Mutating a nanobody against an XRE family transcriptional regulator

The target was an XRE family transcriptional regulator from Eubacteriales: MGLEQRFGDRLKAIRLEHRMSQEDFARLLGTSKQVISRYETNQRTPKITVANRYAEILNVPISGLLGESCQPRKMEAAFDDFTCAIQSEIRGLTVENRQKLLEMARIFKLAQEQQKNTKE

Starting nanobody, numbered sequentially along the chain: QVQLVEYGGGSVQAGGYLRLSCVASGSISSFNMLGWYRQAPGKERELVASIFKKGVIFYADSVKGRFTISRDNAKNTVYLQMNSLKPEDTAVYYCAAFRYSGPRNAYWGQGTQVTVSS

Structure prediction before any mutation:
Amino acid sequence: MGLEQRFGDRLKAIRLEHRMSQEDFARLLGTSKQVISRYETNQRTPKITVANRYAEILNVPISGLLGESCQPRKMEAAFDDFTCAIQSEIRGLTVENRQKLLEMARIFKLAQEQQKNTKE
Amino acid sequence: QVQLVEYGGGSVQAGGYLRLSCVASGSISSFNMLGWYRQAPGKERELVASIFKKGVIFYADSVKGRFTISRDNAKNTVYLQMNSLKPEDTAVYYCAAFRYSGPRNAYWGQGTQVTVSS
């Protein structure tokens, strides 16, 4: 698995794909060239609200900036990390066992909805 | 597979205007960003104007106030209105479309020549 791309690496890749200078990119994102430079050199880690705002402006999914859901992320992305782990385990399963796993997921989901509906 | 074809290039005197069109062979609504780029002889291709899926527009400083990008999703067409043209605007102009997903992130047209004589 080598080194994973960080937020700054992905941000820089988007900027270069669009052939924008750091100054122009900063104007697009509503920040300064210095902040963009610090992100792109991984000297600064964005808060999730900043990452979400940039993702919205650039019209990319948040995973396009924070990476695949298969890697550890901040608390808000913990569900995506778990989903990615499940997909990894499914890859080696037979069709029969995939069906059993799907049925178990449906059972858990139904039970969860019943708990939600039963207050007190 | 999306093909992009540029129209509207040509020669004009300084102070004139041109309107470029970029027609896509498929829907442009799926692209994250559509843009116009230009490349003058001996220089790198540079961004001129871009429009994102949600309508955010960006202009290079050198063209701001003179050029206007727009799109018509129903016609799968992106436009560049170029006013108050200067000899420095002389270049091959390229339409580009960028999609975040899939194995190919960028689609480029073949380019159209714009020549502005003083």
């Amino acid at each position: 698995m080598g080194l994973e791309q960080r937020f700054g690496d992905r941000l820089k890749a988007i900027r270069l794909e669009h052939r924008m200078s750091q100054e122009d990119f900063a104007r697009l994102l509503g920040t300064s060239k210095q902040v963009i430079s610090r992100y792109e050199t991984n000297q600064r880690t964005p808060k999730i609200t900043v990452a979400n705002r940039y993702a919205e402006i650039l019209n990319v999914p948040i995973s396009g900036l924070l990476g695949e859901s298969c890697q550890p992320r901040k608390m808000e992305a913990a569900f995506d990390d778990f989903t990615c782990a499940i997909q990894s385990e499914i890859r080696g399963l037979t069709v029969e066992n995939r069906q059993k796993l799907l049925e178990m997921a449906r059972i858990f989901k139904l039970a969860q909805e019943q708990q939600k509906n039963t207050k007190e | 597979q999306v093909q992009l074809v540029e129209y509207g290039g040509g020669s004009v005197q300084a102070g004139g205007y041109l309107r470029l069109s970029c027609v896509a062979s498929g829907s442009i609504s799926s692209f994250n960003m559509l843009g116009w780029y230009r490349q003058a002889p001996g220089k790198e291709r540079e961004l001129v104007a871009s429009i994102f899926k949600k309508g955010v527009i960006f202009y290079a400083d050198s063209v701001k106030g003179r050029f206007t990008i727009s799109r018509d999703n129903a016609k799968n067409t992106v436009y560049l209105q170029m006013n108050s043209l200067k000899p420095e605007d002389t270049a091959v102009y390229y339409c580009a479309a960028f999609r975040y997903s899939g194995p190919r992130n960028a689609y480029w047209g073949q380019g159209t020549q714009v020549t502005v004589s003083s």

All structures and binding effects here were computed with a model, not measured.

1. The first candidate was F58A. In CDR2 of the binder, F58 lay against the target's M20, D24, R27 and L28. Relative to the parent (the best design so far), the predicted interaction was weaker. The model could not place the mutant reliably, but a methyl group probably left much of that patch uncovered.

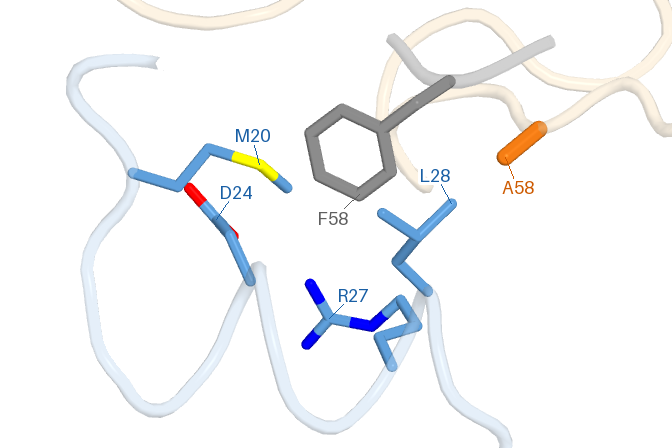
F58A beside target M20, D24, R27 and L28, with the old side chain gray, the new one orange and target residues blue. Only one of the repeated predictions is pictured each time, with dashes for its possible hydrogen bonds; the text goes by what most predictions agree on, which may be fewer bonds.

2. N105H changed a CDR3 residue that only grazed the target's E17. The prediction was no change in binding, so the parent stayed. Histidine also just brushed E17, suggesting a peripheral position with little at stake.

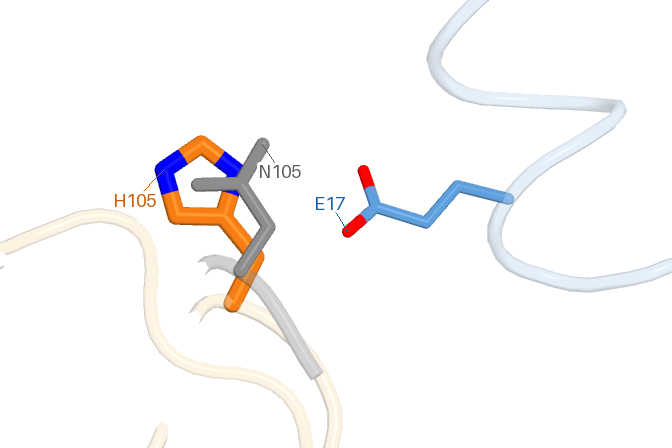
N105H beside target E17.

3. F58L returned to the ring covering target M20, D24, R27 and L28. With leucine in the binder, predicted affinity fell. No dependable pose emerged. Hydrophobicity alone was apparently insufficient, and the patch may have needed phenylalanine's broad, flat face.

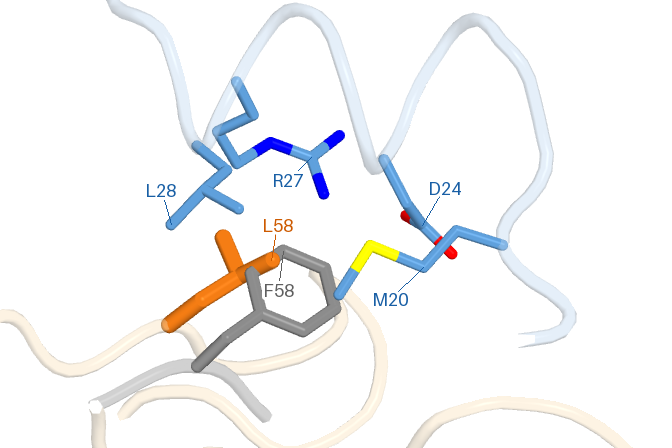
F58L with target M20, D24, R27 and L28.

4. F52P/Y59H altered two CDR2 residues: F52 rested on target L28 and L58, while the binder's Y59 hydrogen-bonded through its backbone to target R27. The pair brought a decline in predicted binding and left the pose uncertain. Proline removed a ring and could have distorted the backbone, but the two mutations could not be judged separately.

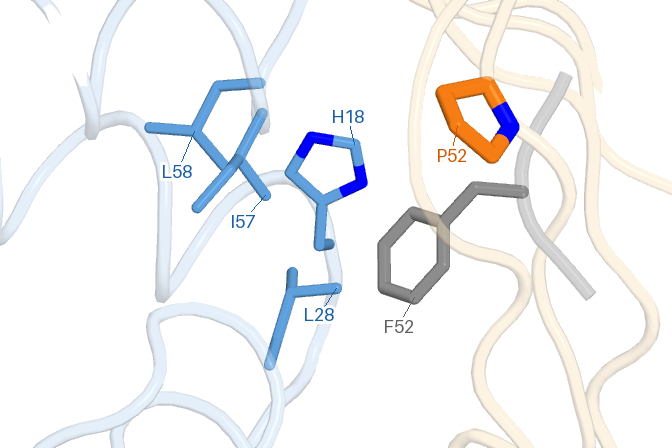
F52P with target H18, L28, I57 and L58.

5. F58E put a carboxylate in place of the ring lying across target M20, D24, R27 and L28. Modelled binding was diminished, with no trustworthy pose. Although glutamate might have paired with R27, it would also have faced acidic D24 and two hydrophobic residues. Like alanine and leucine, it lacked the aromatic surface this patch seemed to prefer.

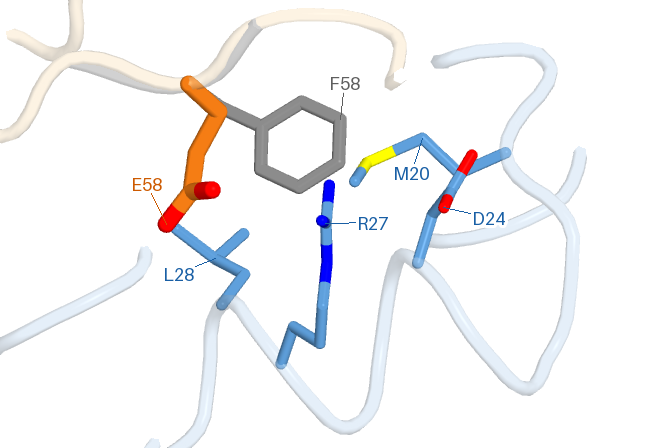
F58E laid onto the parent's pose, with target M20, D24, R27 and L28.

6. Next came N32E/Y59T. N32, in CDR1, hydrogen-bonded to the backbone of target N59, and the binder's Y59 made its backbone bond to target R27. The computed interaction was weaker than the parent's, and the binder's placement was unclear. Glutamate cannot normally donate a hydrogen bond as asparagine does, which may have mattered, though Y59T could also have been responsible.

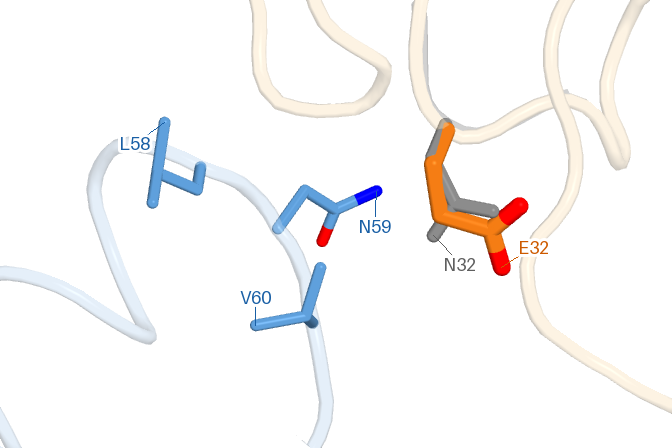
N32E with target L58, N59 and V60.

7. F52Y added a hydroxyl to the CDR2 ring that sat on target L28 and L58. It gave a better predicted binder and became the parent. Tyrosine kept both leucine contacts and also leaned against target H18, forming a hydrogen bond with it. The gain likely came from reaching a polar partner without sacrificing hydrophobic contact.

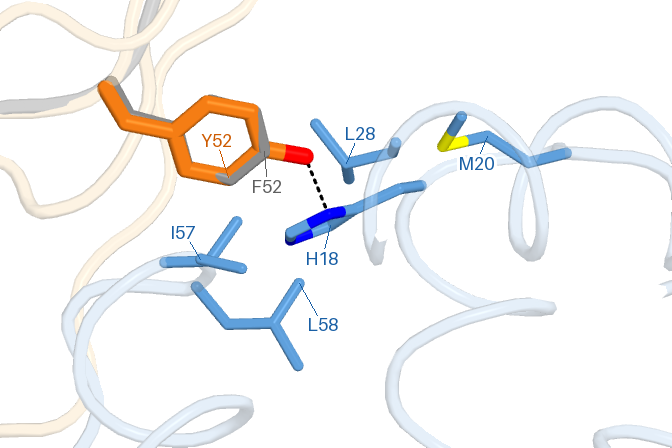
F52Y with target H18, M20, L28, I57 and L58.

8. K54R swapped a CDR2 lysine that made only glancing contact with target E56 and N59. With arginine there, predicted affinity held, and the mutation was not kept. Arginine settled against E56, but the charge was unchanged and the extra contact evidently added little.

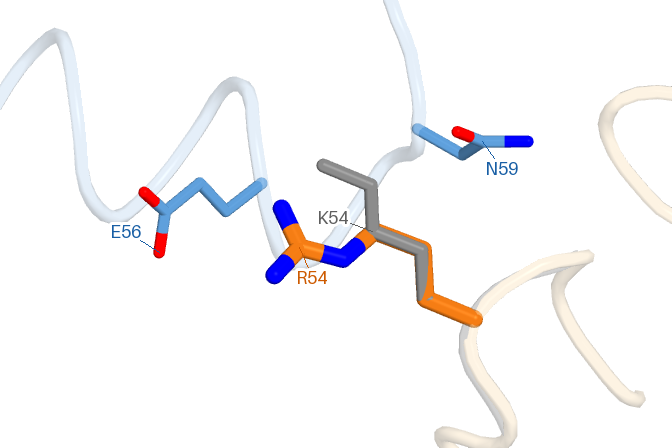
K54R with target E56 and N59, the parent laid onto the new pose.

9. F98W enlarged the CDR3 ring that contacted target E17 and H18. The result was a large improvement in predicted binding, and W98 was carried forward alongside Y52. Tryptophan retained those contacts, reached target I14 and V60, and hydrogen-bonded to E17. The binder's nearby Y100 lost a hydrogen bond to H18 but gained contact with target P61 and G64. The larger indole probably filled the site more completely, while its NH offered a donor that phenylalanine lacked.

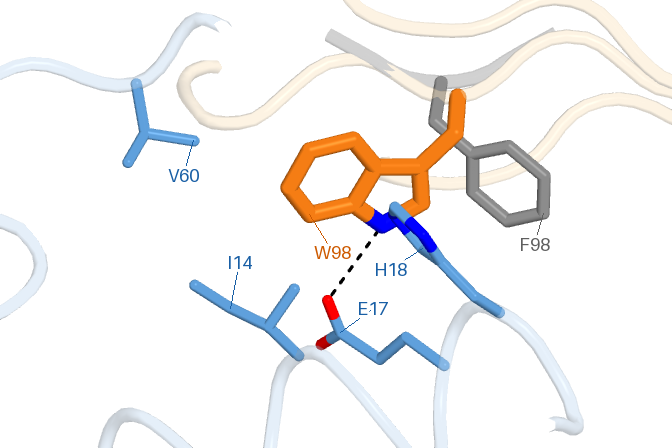
F98W with target I14, E17, H18 and V60.

10. Y52L replaced the tyrosine that bonded to target H18 and rested against H18, L28 and L58. Predicted binding was greatly diminished, and the model found no convincing pose. Leucine had neither the ring nor the hydroxyl, so it presumably could not span the histidine and both leucines.

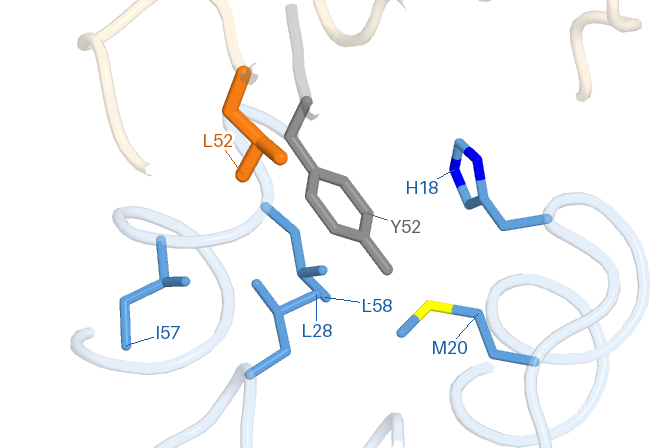
Y52L with target H18, M20, L28, I57 and L58.

11. W98S exchanged the indole touching target I14, E17, H18 and V60 for a small polar side chain. Compared with the parent, the predicted interaction was far weaker, and the pose was unresolved. Serine could donate a hydrogen bond in principle, but was probably too short to reach E17 or fill the space.

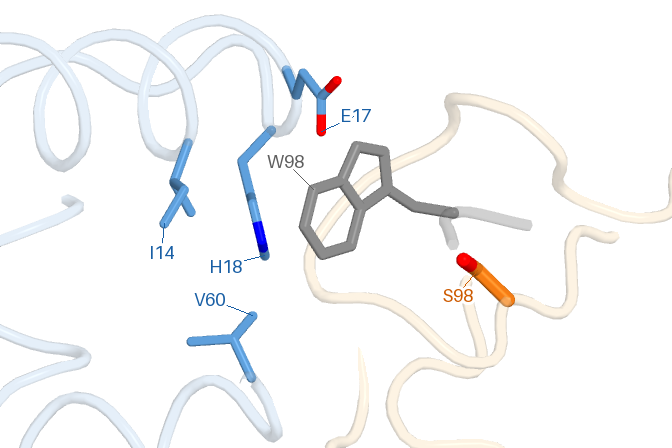
W98S with target I14, E17, H18 and V60.

12. K54R was tried on the Y52/W98 parent, where K54 formed a salt bridge with target E56. Predicted binding was unchanged, so lysine stayed. Arginine only skimmed E56 and N59. Losing the bridge at no apparent cost suggested that it contributed little.

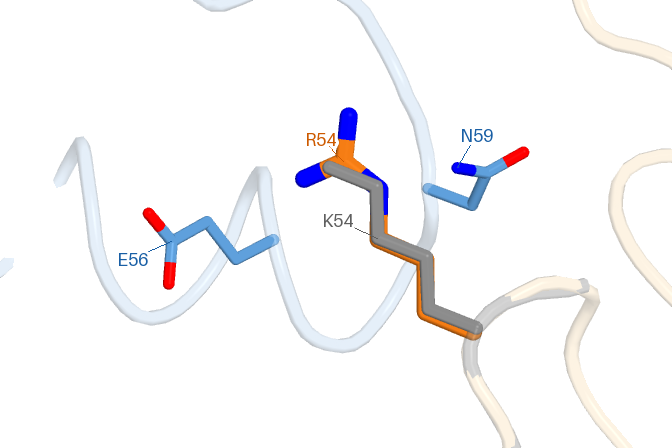
K54R with target E56 and N59.

13. Y100V shortened the CDR3 residue that lay over target V60, P61 and G64. With valine in place, predicted affinity fell sharply. Valine touched only V60, and the binder's W98 lost its contacts with target I14 and V60. Tyrosine therefore seemed both to cover its own patch and to help seat the tryptophan.

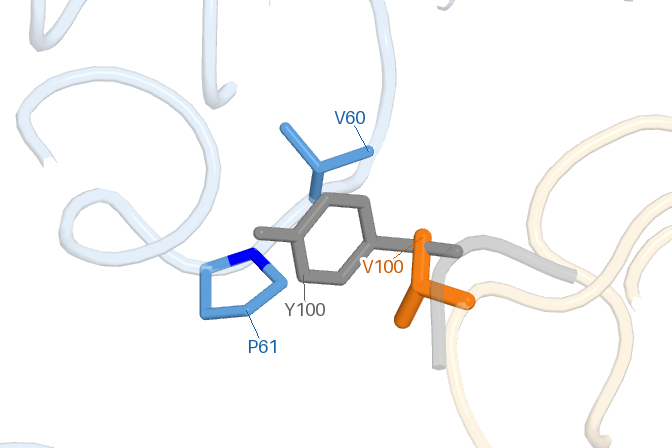
Y100V with target V60 and P61, the parent laid onto the new pose.

14. G102D/A106T changed two CDR3 residues, neither of which had a steady contact with the target. Together they improved predicted binding, and both were carried forward. D102 still made no lasting contact and T106 just brushed target E17, but the binder's R104 gained a salt bridge to E17. A shift in the loop may have positioned that arginine, though neither mutation could be credited individually.

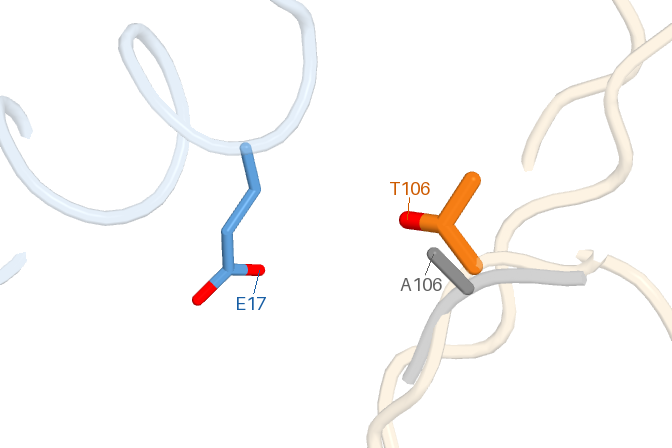
A106T beside target E17.

15. Y59M/Y100I changed the binder residue whose backbone bonded to target R27, along with the ring over target V60, P61 and G64. Modelled binding was diminished. M59 kept the backbone bond, and I100 reached V60 and G64 but missed P61, while the binder's N32 gained contact with V60. Losing the ring at 100 was a plausible cause, in line with Y100V, but Y59M may have contributed.

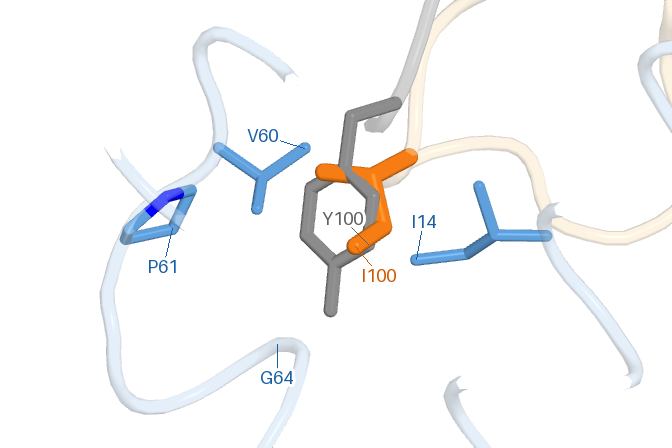
Y100I with target I14, V60, P61 and G64.

16. In K54T/W98F, the outgoing lysine had lightly touched target E56 and N59, while the tryptophan had contacted target I14, H18 and V60 and bonded to E17. Relative to the parent, the predicted interaction was much weaker. T54 lay against N59, and F98 touched only E17 and H18, without the hydrogen bond. The binder's T106 gained a bond to E17, but its V56 lost target I57 and its D61 came near the like-charged target D24. The smaller ring was the likelier cause, although this pair could not establish that.

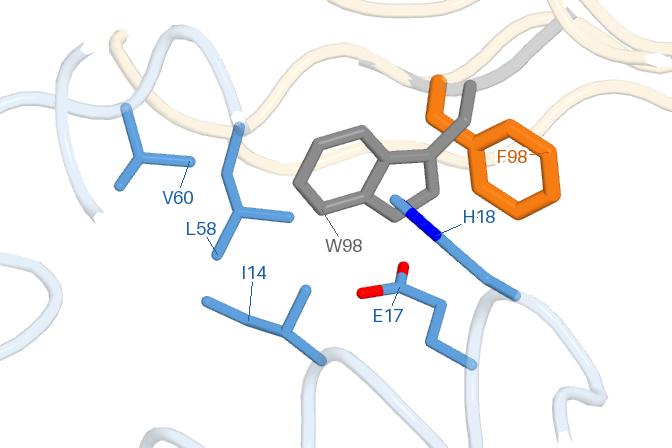
W98F with target I14, E17, H18, L58 and V60.

17. W98F alone replaced that same indole, with its contacts to target I14, H18 and V60 and its bond to E17. This gave a far worse predicted binder, so the reversal was enough for a large loss without K54T. F98 touched only E17. The binder's Y100 regained its bond to H18 but left target P61 and G64, and its V56 again lost target I57. Tryptophan apparently organized its neighbors as well as making contacts of its own.

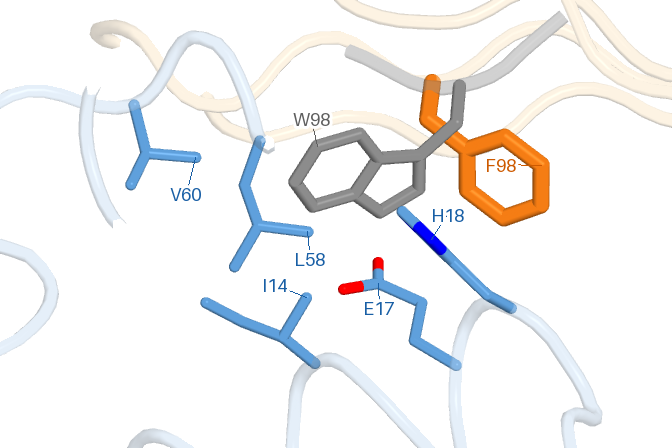
W98F on its own, with target I14, E17, H18, L58 and V60.

The best design overall was candidate 14, carrying F52Y/F98W/G102D/A106T. It had a confidently modelled interface and was predicted to bind far better than the starting nanobody.

Final sequence: QVQLVEYGGGSVQAGGYLRLSCVASGSISSFNMLGWYRQAPGKERELVASIYKKGVIFYADSVKGRFTISRDNAKNTVYLQMNSLKPEDTAVYYCAAWRYSDPRNTYWGQGTQVTVSS

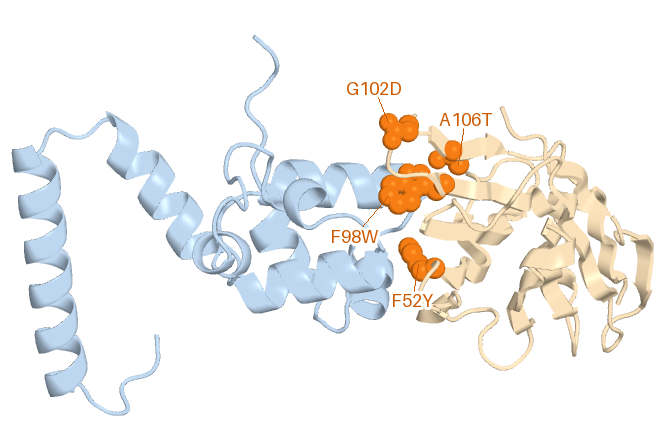
The final complex, with the target pale blue, the binder pale orange and side chains that differ from the start as orange spheres.

For this target, the predictions favored four aromatic binder residues. Position 98 did best with tryptophan, large enough to cover target I14, H18 and V60 while bonding to E17. Position 52 favored tyrosine, combining a ring against target L28 and L58 with a hydrogen bond to H18. Phenylalanine at 58 suited the target's M20, D24, R27 and L28 patch, and tyrosine at 100 suited its V60, P61 and G64.

Around that core, the final model had hydrogen bonds from binder N32 to target N59, from Y37 to the H18 backbone, and from the binder's Y59 backbone to R27. Salt bridges joined binder R104 to target E17 and binder D61 to target R27, though none of these polar contacts was tested in isolation. Binder positions 54 and 105 tolerated the single swaps tried, with no predicted gain. Above all, the predictions argued against shrinking the four rings or replacing them with aliphatic or small polar side chains, and against an acid at binder position 58.